# Side-chain edits in a nanobody against a PIN-domain protein

The target is a predicted PIN-domain nuclease from Actinomycetes, a potential toxin-antitoxin system component.

Target sequence: MRFLADKNISVRLCDHLRAAGHDAVHVDHVGLYDAGDADLLEHARFDQRVVVSAFTDFGLLLAAQRSYGPSVLLTREISVAPAAVLADYFLAHLDLVAHDLRQGAIVAFGAHGIRVRRLPLG

Starting nanobody, numbered sequentially along the chain: QVQLVESGGGLVQAGDSLRLSCAASGRTSSIFFLAWFRQAPGKEREFVAAIRWSTGKTYYADSVRGRFTISKDNAKNTVNLRMNSLKSEDTAIYYCAALLPLPIVDDDDNFKSFYWGQGTQVTVSS

Computed backbone of the complex, before any changes:
């Protein structure tokens, strides 16, 4: 799967995603570190990437635009675990939501479970 | 619900070994990770070791790699931490933690993915 990781995502998490066979890029490595949220979404839509982020601001932007994409994966970091453990944990659950992410969705991995919201938001 | 009870803490000398145990009870059949964390006085809680329950894959913090060994006993739903070559910087409260798989849920589910034990003190004197 193709990912674009926001600046609030560890570059080490991207390394683990790539090691698992995913096409993951970090904003730091593609000249988007200072990009605003709207510009990040536009780049991800153009480049057909799922945005990976720890924040929910993308949901408001996608709702306002009534957009069908890009899909967003919110990691809602479990702050006490290292990147390798978090990556293994999230990669093990990625297959549960891969279809939704390919079709257009906001998916949140959080302490209380996985929430899926299909795009466009109402 | 998952309950975690740590045991095996105590006072030891630098260079000694110690074994911690964590017994899990409740809805333990779905545990994803069992882990050890520790918190030294004046510091934030830090990761020590984890074991993925289904595969037995282990993870270690760099500060303990080669000295500590995490292992599991599926029949007893326990995880052990064997701590060899203990140093004064290993002095901390050691917490057991359980991380459960994430189900797909709506907002009004009372699911919790992370559970903590009450901790056991390990003190390493020079």
């Amino acid at each position: 799967m193709r990912f674009l990781a926001d600046k609030n995502i560890s570059v080490r998490l991207c390394d683990h995603l790539r090691a698992a066979g995913h096409d993951a890029v970090h904003v730091d490595h593609v000249g988007l570190y200072d990009a605003g949220d709207a510009d990040l979404l536009e780049h991800a839509r153009f480049d057909q990437r799922v945005v990976v982020s720890a924040f929910t601001d993308f949901g408001l932007l996608l709702a306002a635009q009534r957009s069908y994409g890009p899909s967003v994966l919110l990691t809602r970091e479990i702050s006490v675990a290292p990147a390798a453990v978090l990556a293994d944990y999230f990669l093990a659950h990625l297959d549960l939501v891969a279809h939704d992410l390919r079709q257009g969705a906001i998916v949140a991995f959080g302490a209380h479970g996985i929430r899926v919201r299909r795009l466009p938001l109402g | 619900q998952v309950q975690l009870v740590e045991s095996g803490g105590g006072l030891v000398q630098a260079g000694d070994s110690l074994r911690l145990s964590c017994a899990a009870s409740g809805r333990t059949s779905s545990i994803f990770f069992l882990a050890w964390f520790r918190q030294a006085p004046g510091k934030e809680r830090e990761f020590v070791a984890a074991i993925r329950w289904s595969t037995g894959k282990t993870y270690y913090a760099d500060s303990v790699r080669g000295r500590f060994t995490i292992s599991k006993d599926n029949a007893k739903n326990t995880v052990n931490l064997r701590m060899n070559s203990l140093k004064s910087e290993d002095t901390a409260i050691y917490y057991c933690a359980a991380l459960l798989p994430l189900p797909i849920v709506d907002d009004d589910d009372n699911f919790k993915s992370f559970y903590w034990g009450q901790g056991t003190q390990v003190t390493v004197s020079s």

All structures and effects here are computed predictions, and none has been confirmed by experiment.

1. The first mutant combines L100I and L102I in CDR3. The backbone of Leu100 hydrogen-bonds to target Tyr89, while Leu102 lies against target Tyr89, His93, Phe109, Gly113 and Ile114, with a backbone hydrogen bond to His93. The mutant is predicted to bind far less strongly than the starting nanobody, which remains the working design. No reliable pose emerges. Isoleucine branches closer to the backbone, which may spoil the fit at either position.

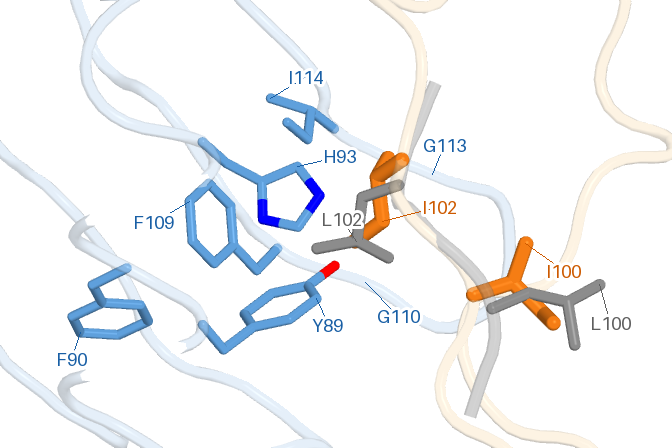
L100I and L102I near target Tyr89, His93 and Ile114, with old side chains gray, new ones orange and target residues blue. Each close-up shows one of several predicted models, with close polar atoms joined by dashes; the description keeps to bonds found in a majority of the models.

2. Y59N alters a CDR2 tyrosine that covers helical target residues Ala84, Val85 and Asp88 and hydrogen-bonds to Asp88. I104T alters a CDR3 contact with target Ile114. The predicted result is a large loss relative to the working design. The complex cannot be modelled with confidence; both edits shrink a packing surface, and either could be responsible.

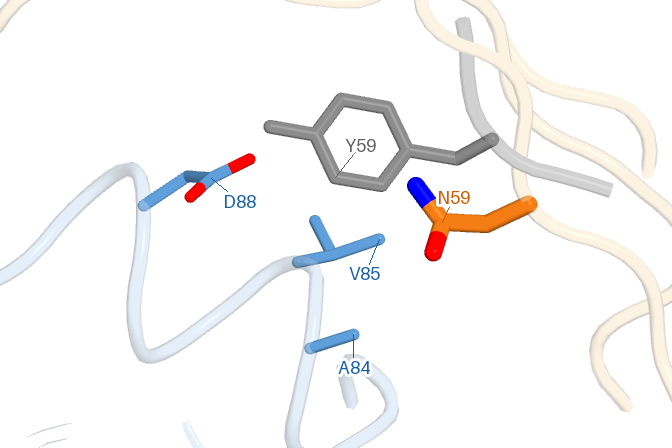
Y59N beside target Ala84, Val85 and Asp88.

3. D107L replaces the CDR3 aspartate that forms a salt bridge with target Arg115, and K112P replaces a lysine that only grazes target Ala111 and His112. In silico, the pair looks like a severe downgrade. The binding mode is left uncertain. Leucine cannot pair with a charge and proline constrains the backbone, but their effects are not separated.

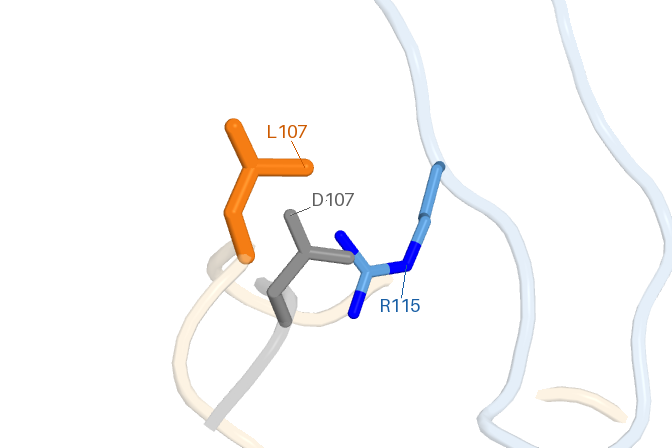
D107L beside target Arg115.

4. P103E changes a CDR3 residue whose backbone hydrogen-bonds to that of target Ile114, and D107W changes the partner of target Arg115. The mutant is expected to bind about as strongly as the working design, which is kept. Glu103 retains the backbone bond, while Trp107 merely brushes Arg115. The salt bridge therefore seems dispensable, unless Glu103 compensates for its loss.

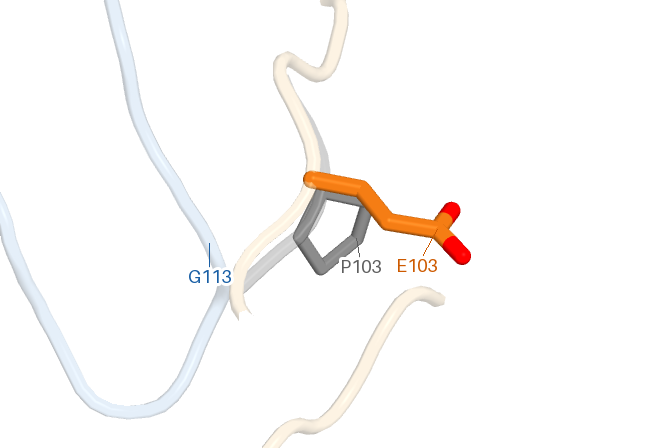
P103E near target Gly113.

5. L102R puts a charge in place of the leucine lying between the target's Tyr89 helix and Ile114 strand. F114M replaces a CDR3 ring resting on target Ile78. The computed result is a heavy loss against the working design. No dependable pose is found. Burying arginine among largely nonpolar neighbors is probably costly, though losing the ring may also matter.

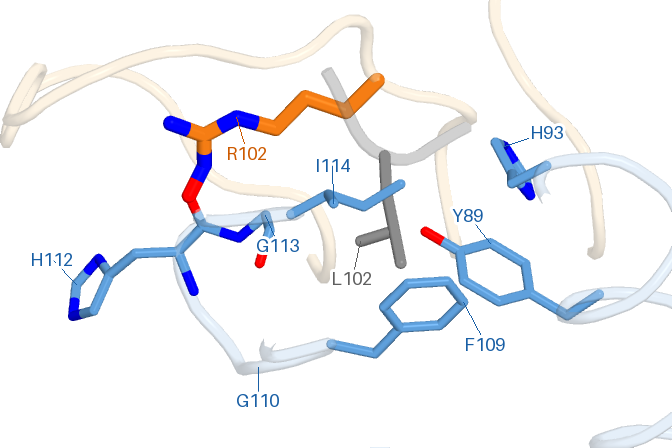
L102R among target Tyr89, His93, Phe109 and Ile114.

6. F32W enlarges a CDR1 ring that meets target Tyr89, Ala92 and His93, while Y59M removes the ring and hydroxyl facing target Asp88. Modelling points to a major downgrade, with no trustworthy placement of the nanobody. Crowding at position 32 and a lost hydrogen bond at position 59 are both plausible causes.

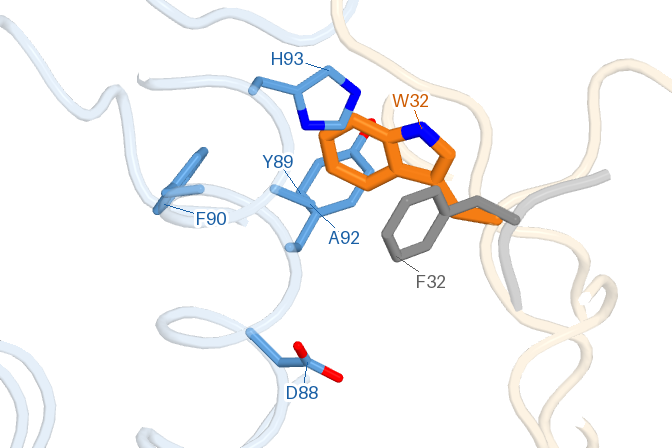
F32W laid onto the working design's pose, near target Tyr89, Ala92 and His93.

7. L99F replaces a CDR3 leucine touching target Ile78 and Tyr89, and D106S replaces an aspartate in marginal contact with target Arg115. This mutant is predicted to bind more strongly and becomes the working design. Phe99 packs against Tyr89 alone, binder Ile104 gains target Leu96 and Val97, and binder Phe114 gains target Glu77, although two contacts with the target's Ala111–His112 loop lapse. CDR3 may be seated better overall, but neither edit can be credited alone.

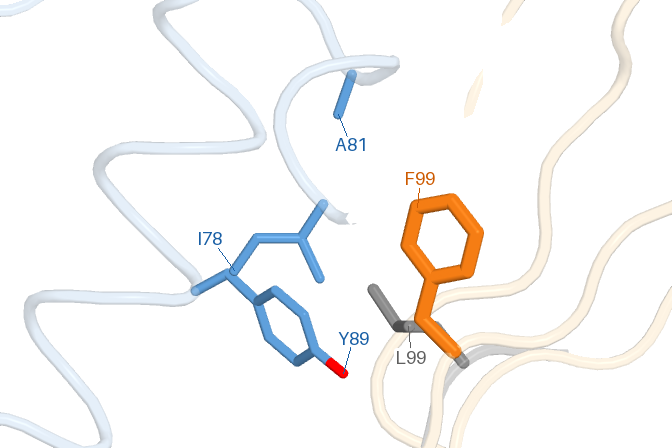
L99F near target Ile78, Ala81 and Tyr89.

8. F33S replaces a CDR1 ring on target Val85, Asp88 and Tyr89. F114S replaces the ring now touching target Glu77, Ile78, Tyr89 and Ala111. The prediction is a loss relative to the working design. Neither serine holds a stable contact, and binder Phe99 loses target Tyr89. Serine is probably too small and polar to cover these surfaces.

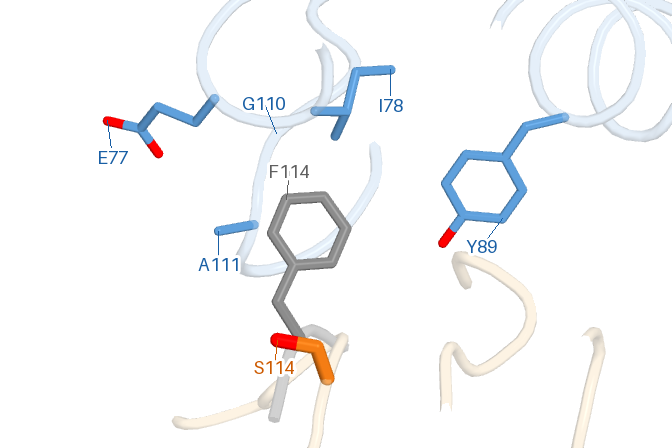
F114S near target Glu77, Ile78, Tyr89 and Ala111.

9. L102W alone changes the leucine set among target Tyr89, His93, Phe109, Gly113 and Ile114. In the model, it looks like a steep downgrade, and no convincing pose remains. Since tryptophan is also hydrophobic, the site appears to select for size and shape as well.

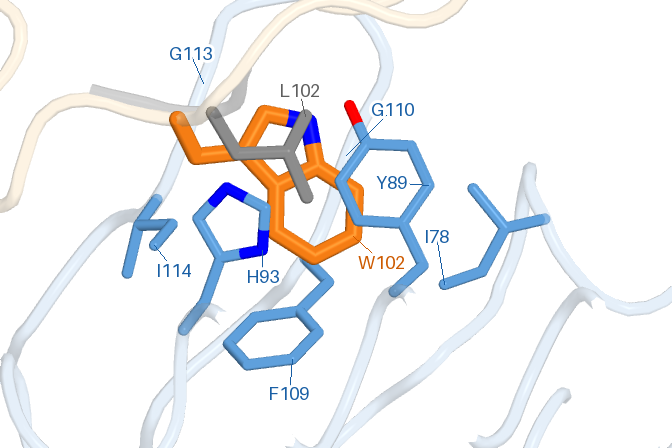
L102W among target Tyr89, His93, Phe109 and Ile114.

10. F33P and L102N replace two binder residues that both lean on target Tyr89. Predicted binding is far weaker than for the working design, and the pose is unresolved. Proline removes an aromatic face and asparagine brings an amide into a mostly nonpolar site, so either could be at fault.

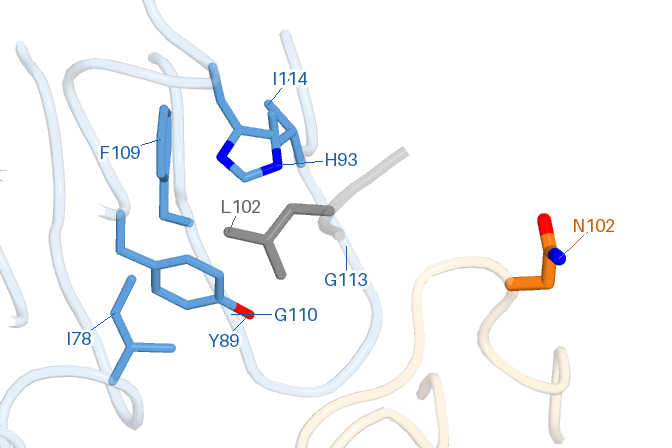
L102N laid onto the working design's pose, near target Tyr89, His93 and Ile114.

11. P103R changes only the proline whose backbone pairs with target Ile114. The computed result is a gain, and the mutant becomes the working design. Arg103 keeps the backbone bond. Binder Ile104 trades target Leu96 for Val116, and binder Phe111 settles against target His112 and Gly113. The arginine side chain makes no evident contact, so the benefit may be indirect, through the shape of the loop.

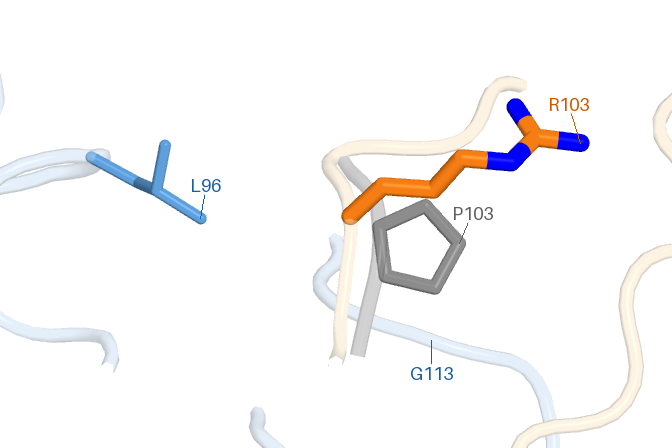
P103R near target Leu96 and Gly113.

12. L102K changes the leucine between the target's helix and strand, and K112W changes the lysine skimming target Ala111 and His112. In silico, this looks like a sharp downgrade, with no credible complex. A buried charge at position 102 is a likely cause, although the tryptophan is not tested separately.

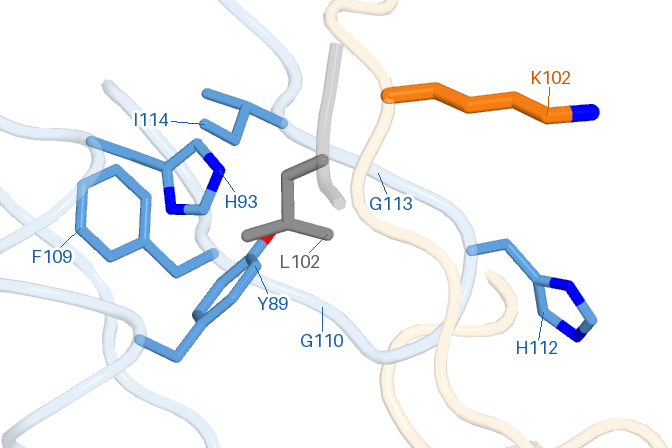
L102K among target Tyr89, His93, Phe109 and Ile114.

13. P101R replaces a CDR3 proline that scarcely reaches target His93. S113G removes a CDR3 hydroxyl that hydrogen-bonds to the backbone of target Gly110 and Ala111. The mutant is expected to bind more strongly, and both edits enter the working design. Arg101 stays peripheral, and binder Gly113 keeps a backbone bond to Ala111. Binder Phe114 gains target Gly110, while binder Phe32 and Leu102 lose target His93 and Phe109, respectively. These contacts do not clearly explain the gain, though either edit could loosen the loop usefully.

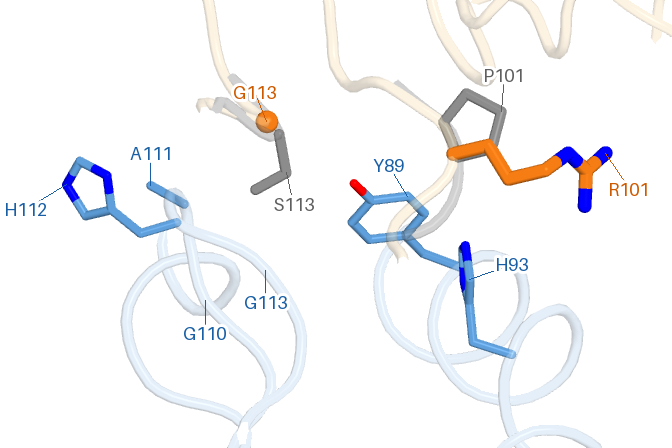
S113G and P101R near target His93, Gly110 and Ala111.

14. R103Y and G113D change binder residues that bond through their backbones to target Ile114 and Ala111, respectively. The modelled result is a large loss relative to the working design. Both bonds persist, and Asp113 adds hydrogen bonds to the target's loop, but binder Phe114 loses target Glu77, Ile78 and Tyr89. The new polar contacts apparently fail to repay that packing, whichever edit disturbs it.

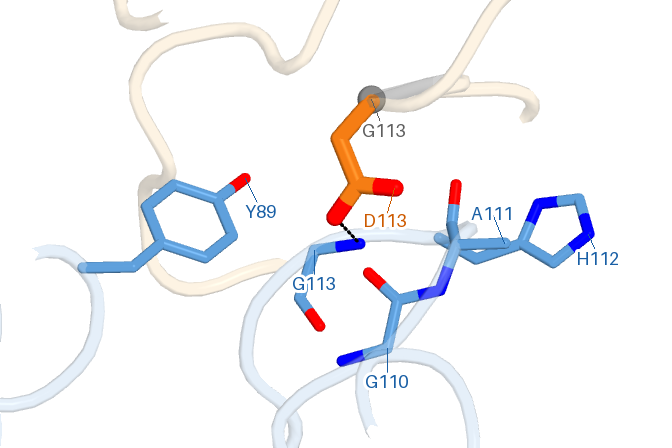
G113D beside target Gly110, Ala111, His112 and Gly113.

15. V105Q replaces a CDR3 valine that packs against target Gly113 and Arg115 and pairs with the backbone of target Ile114. F111L replaces the ring on target His112 and Gly113. Computationally, the pair is a marked downgrade. Gln105 keeps the backbone bond and hydrogen-bonds to Arg115, and Leu111 bonds through its backbone to His112. Both positions lose their packing, however, and binder Asp107 loses its salt bridge, which suggests another poor exchange of close fit for hydrogen bonds.

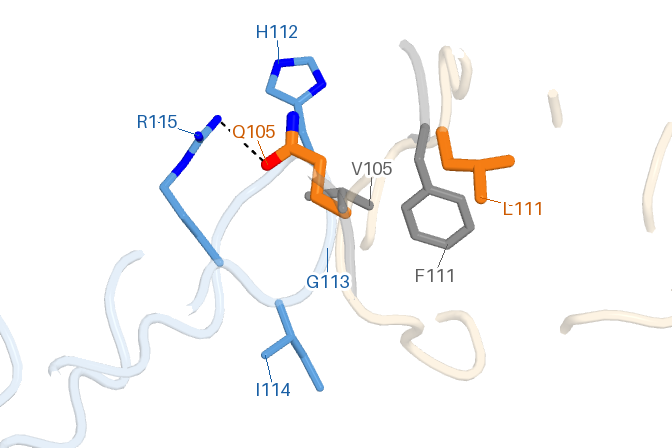
V105Q and F111L near target His112, Gly113, Ile114 and Arg115.

16. V105E alone places an acid where the valine meets target Gly113 and Arg115. The mutant is predicted to bind less strongly than the working design. Glu105 forms a salt bridge with Arg115, but binder Asp107 loses its own, and the packing on target Gly113 disappears. The new ion pair seems only to displace an existing one.

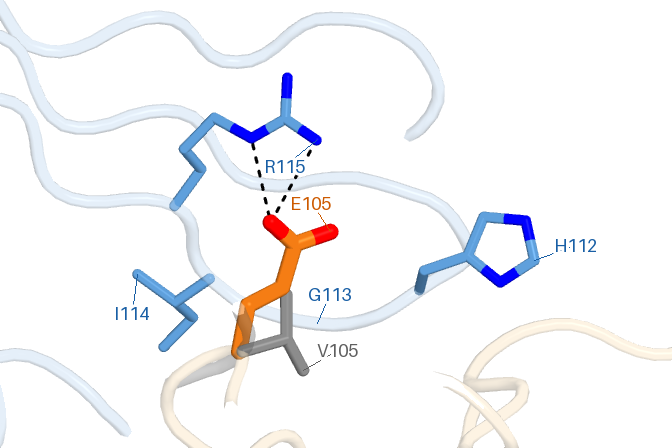
V105E near target Gly113, Ile114 and Arg115.

17. F33G strips the ring from target Val85, Asp88 and Tyr89. L102P changes the leucine touching target Tyr89, His93 and Ile114. The predicted result is a severe loss against the working design. Gly33 makes no lasting contact. Pro102 keeps the same neighbors but, having no backbone NH, loses the hydrogen bond to His93. Binder Phe99 and Phe114 also shed contacts, suggesting that these residues support one another.

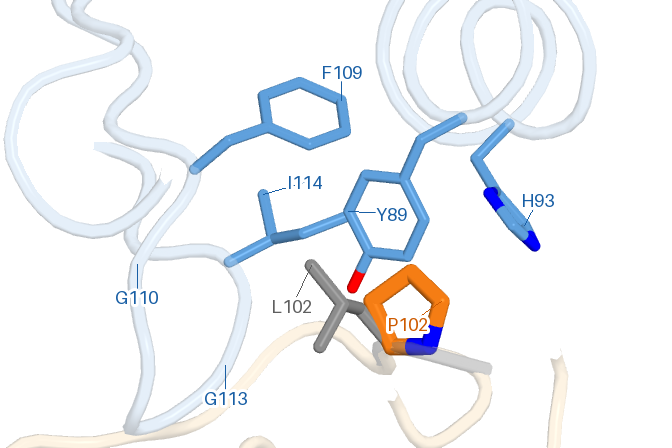
L102P among target Tyr89, His93 and Ile114.

18. F32N replaces the ring on target Tyr89 and Ala92, and L100W enlarges the residue whose backbone bonds to target Tyr89. In silico, the mutant looks like a large downgrade. Asn32 reaches only Tyr89, and Trp100 keeps the backbone bond without adding packing. Reduced coverage of the helix may be responsible, as may the extra bulk.

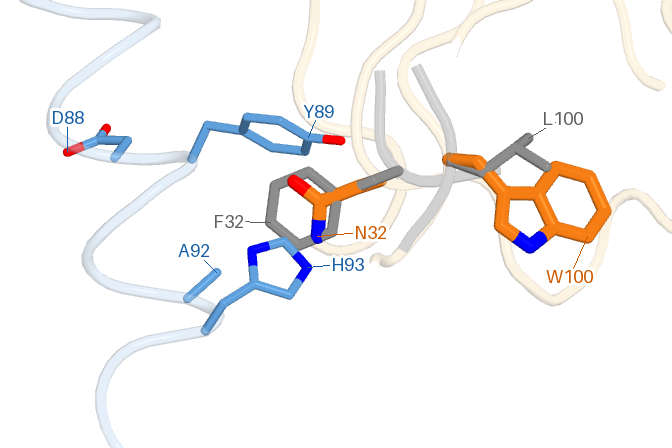
F32N and L100W near target Tyr89, Ala92 and His93.

The best design overall is mutant 13, carrying L99F, P101R, P103R, D106S and S113G. Its interface is modelled with confidence, and it is predicted to bind far more strongly than the starting nanobody.

Final sequence: QVQLVESGGGLVQAGDSLRLSCAASGRTSSIFFLAWFRQAPGKEREFVAAIRWSTGKTYYADSVRGRFTISKDNAKNTVNLRMNSLKSEDTAIYYCAAFLRLRIVSDDDNFKGFYWGQGTQVTVSS

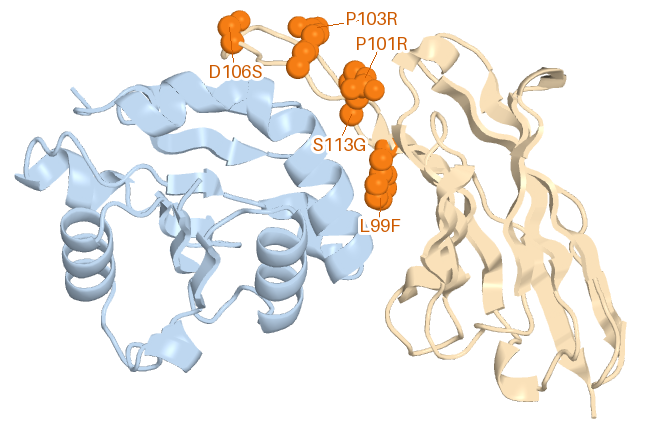
The final complex, with the target pale blue, the binder pale orange and side chains that differ from the start shown as orange spheres.

The predictions favor broad, largely aromatic coverage of the target's helical face. Binder Phe32, Phe33, Phe99 and Phe114 gather around target Tyr89, with Phe114 extending to Glu77 and Ile78. Framework Phe37 and Phe47 cover target Val80, Pro82 and Val85, while binder Arg52 and Tyr59 supply a salt bridge and a hydrogen bond to target Asp88.

Between the target's helix and strand, they favor leucine at binder position 102. Every mutant altering it fares much worse, although only tryptophan is tested alone. Along the strand, they favor backbone pairing with target Ile114 from binder positions 103 and 105, with arginine preferred to proline at 103 and nonpolar Ile104 and Val105 alongside. Binder Phe111 and a small residue at 113 suit the target's adjoining loop.

The changes to avoid, on these predictions, are shrinking the aromatic contacts, putting bulk or charge at position 102, and giving up close packing for an extra hydrogen bond or salt bridge.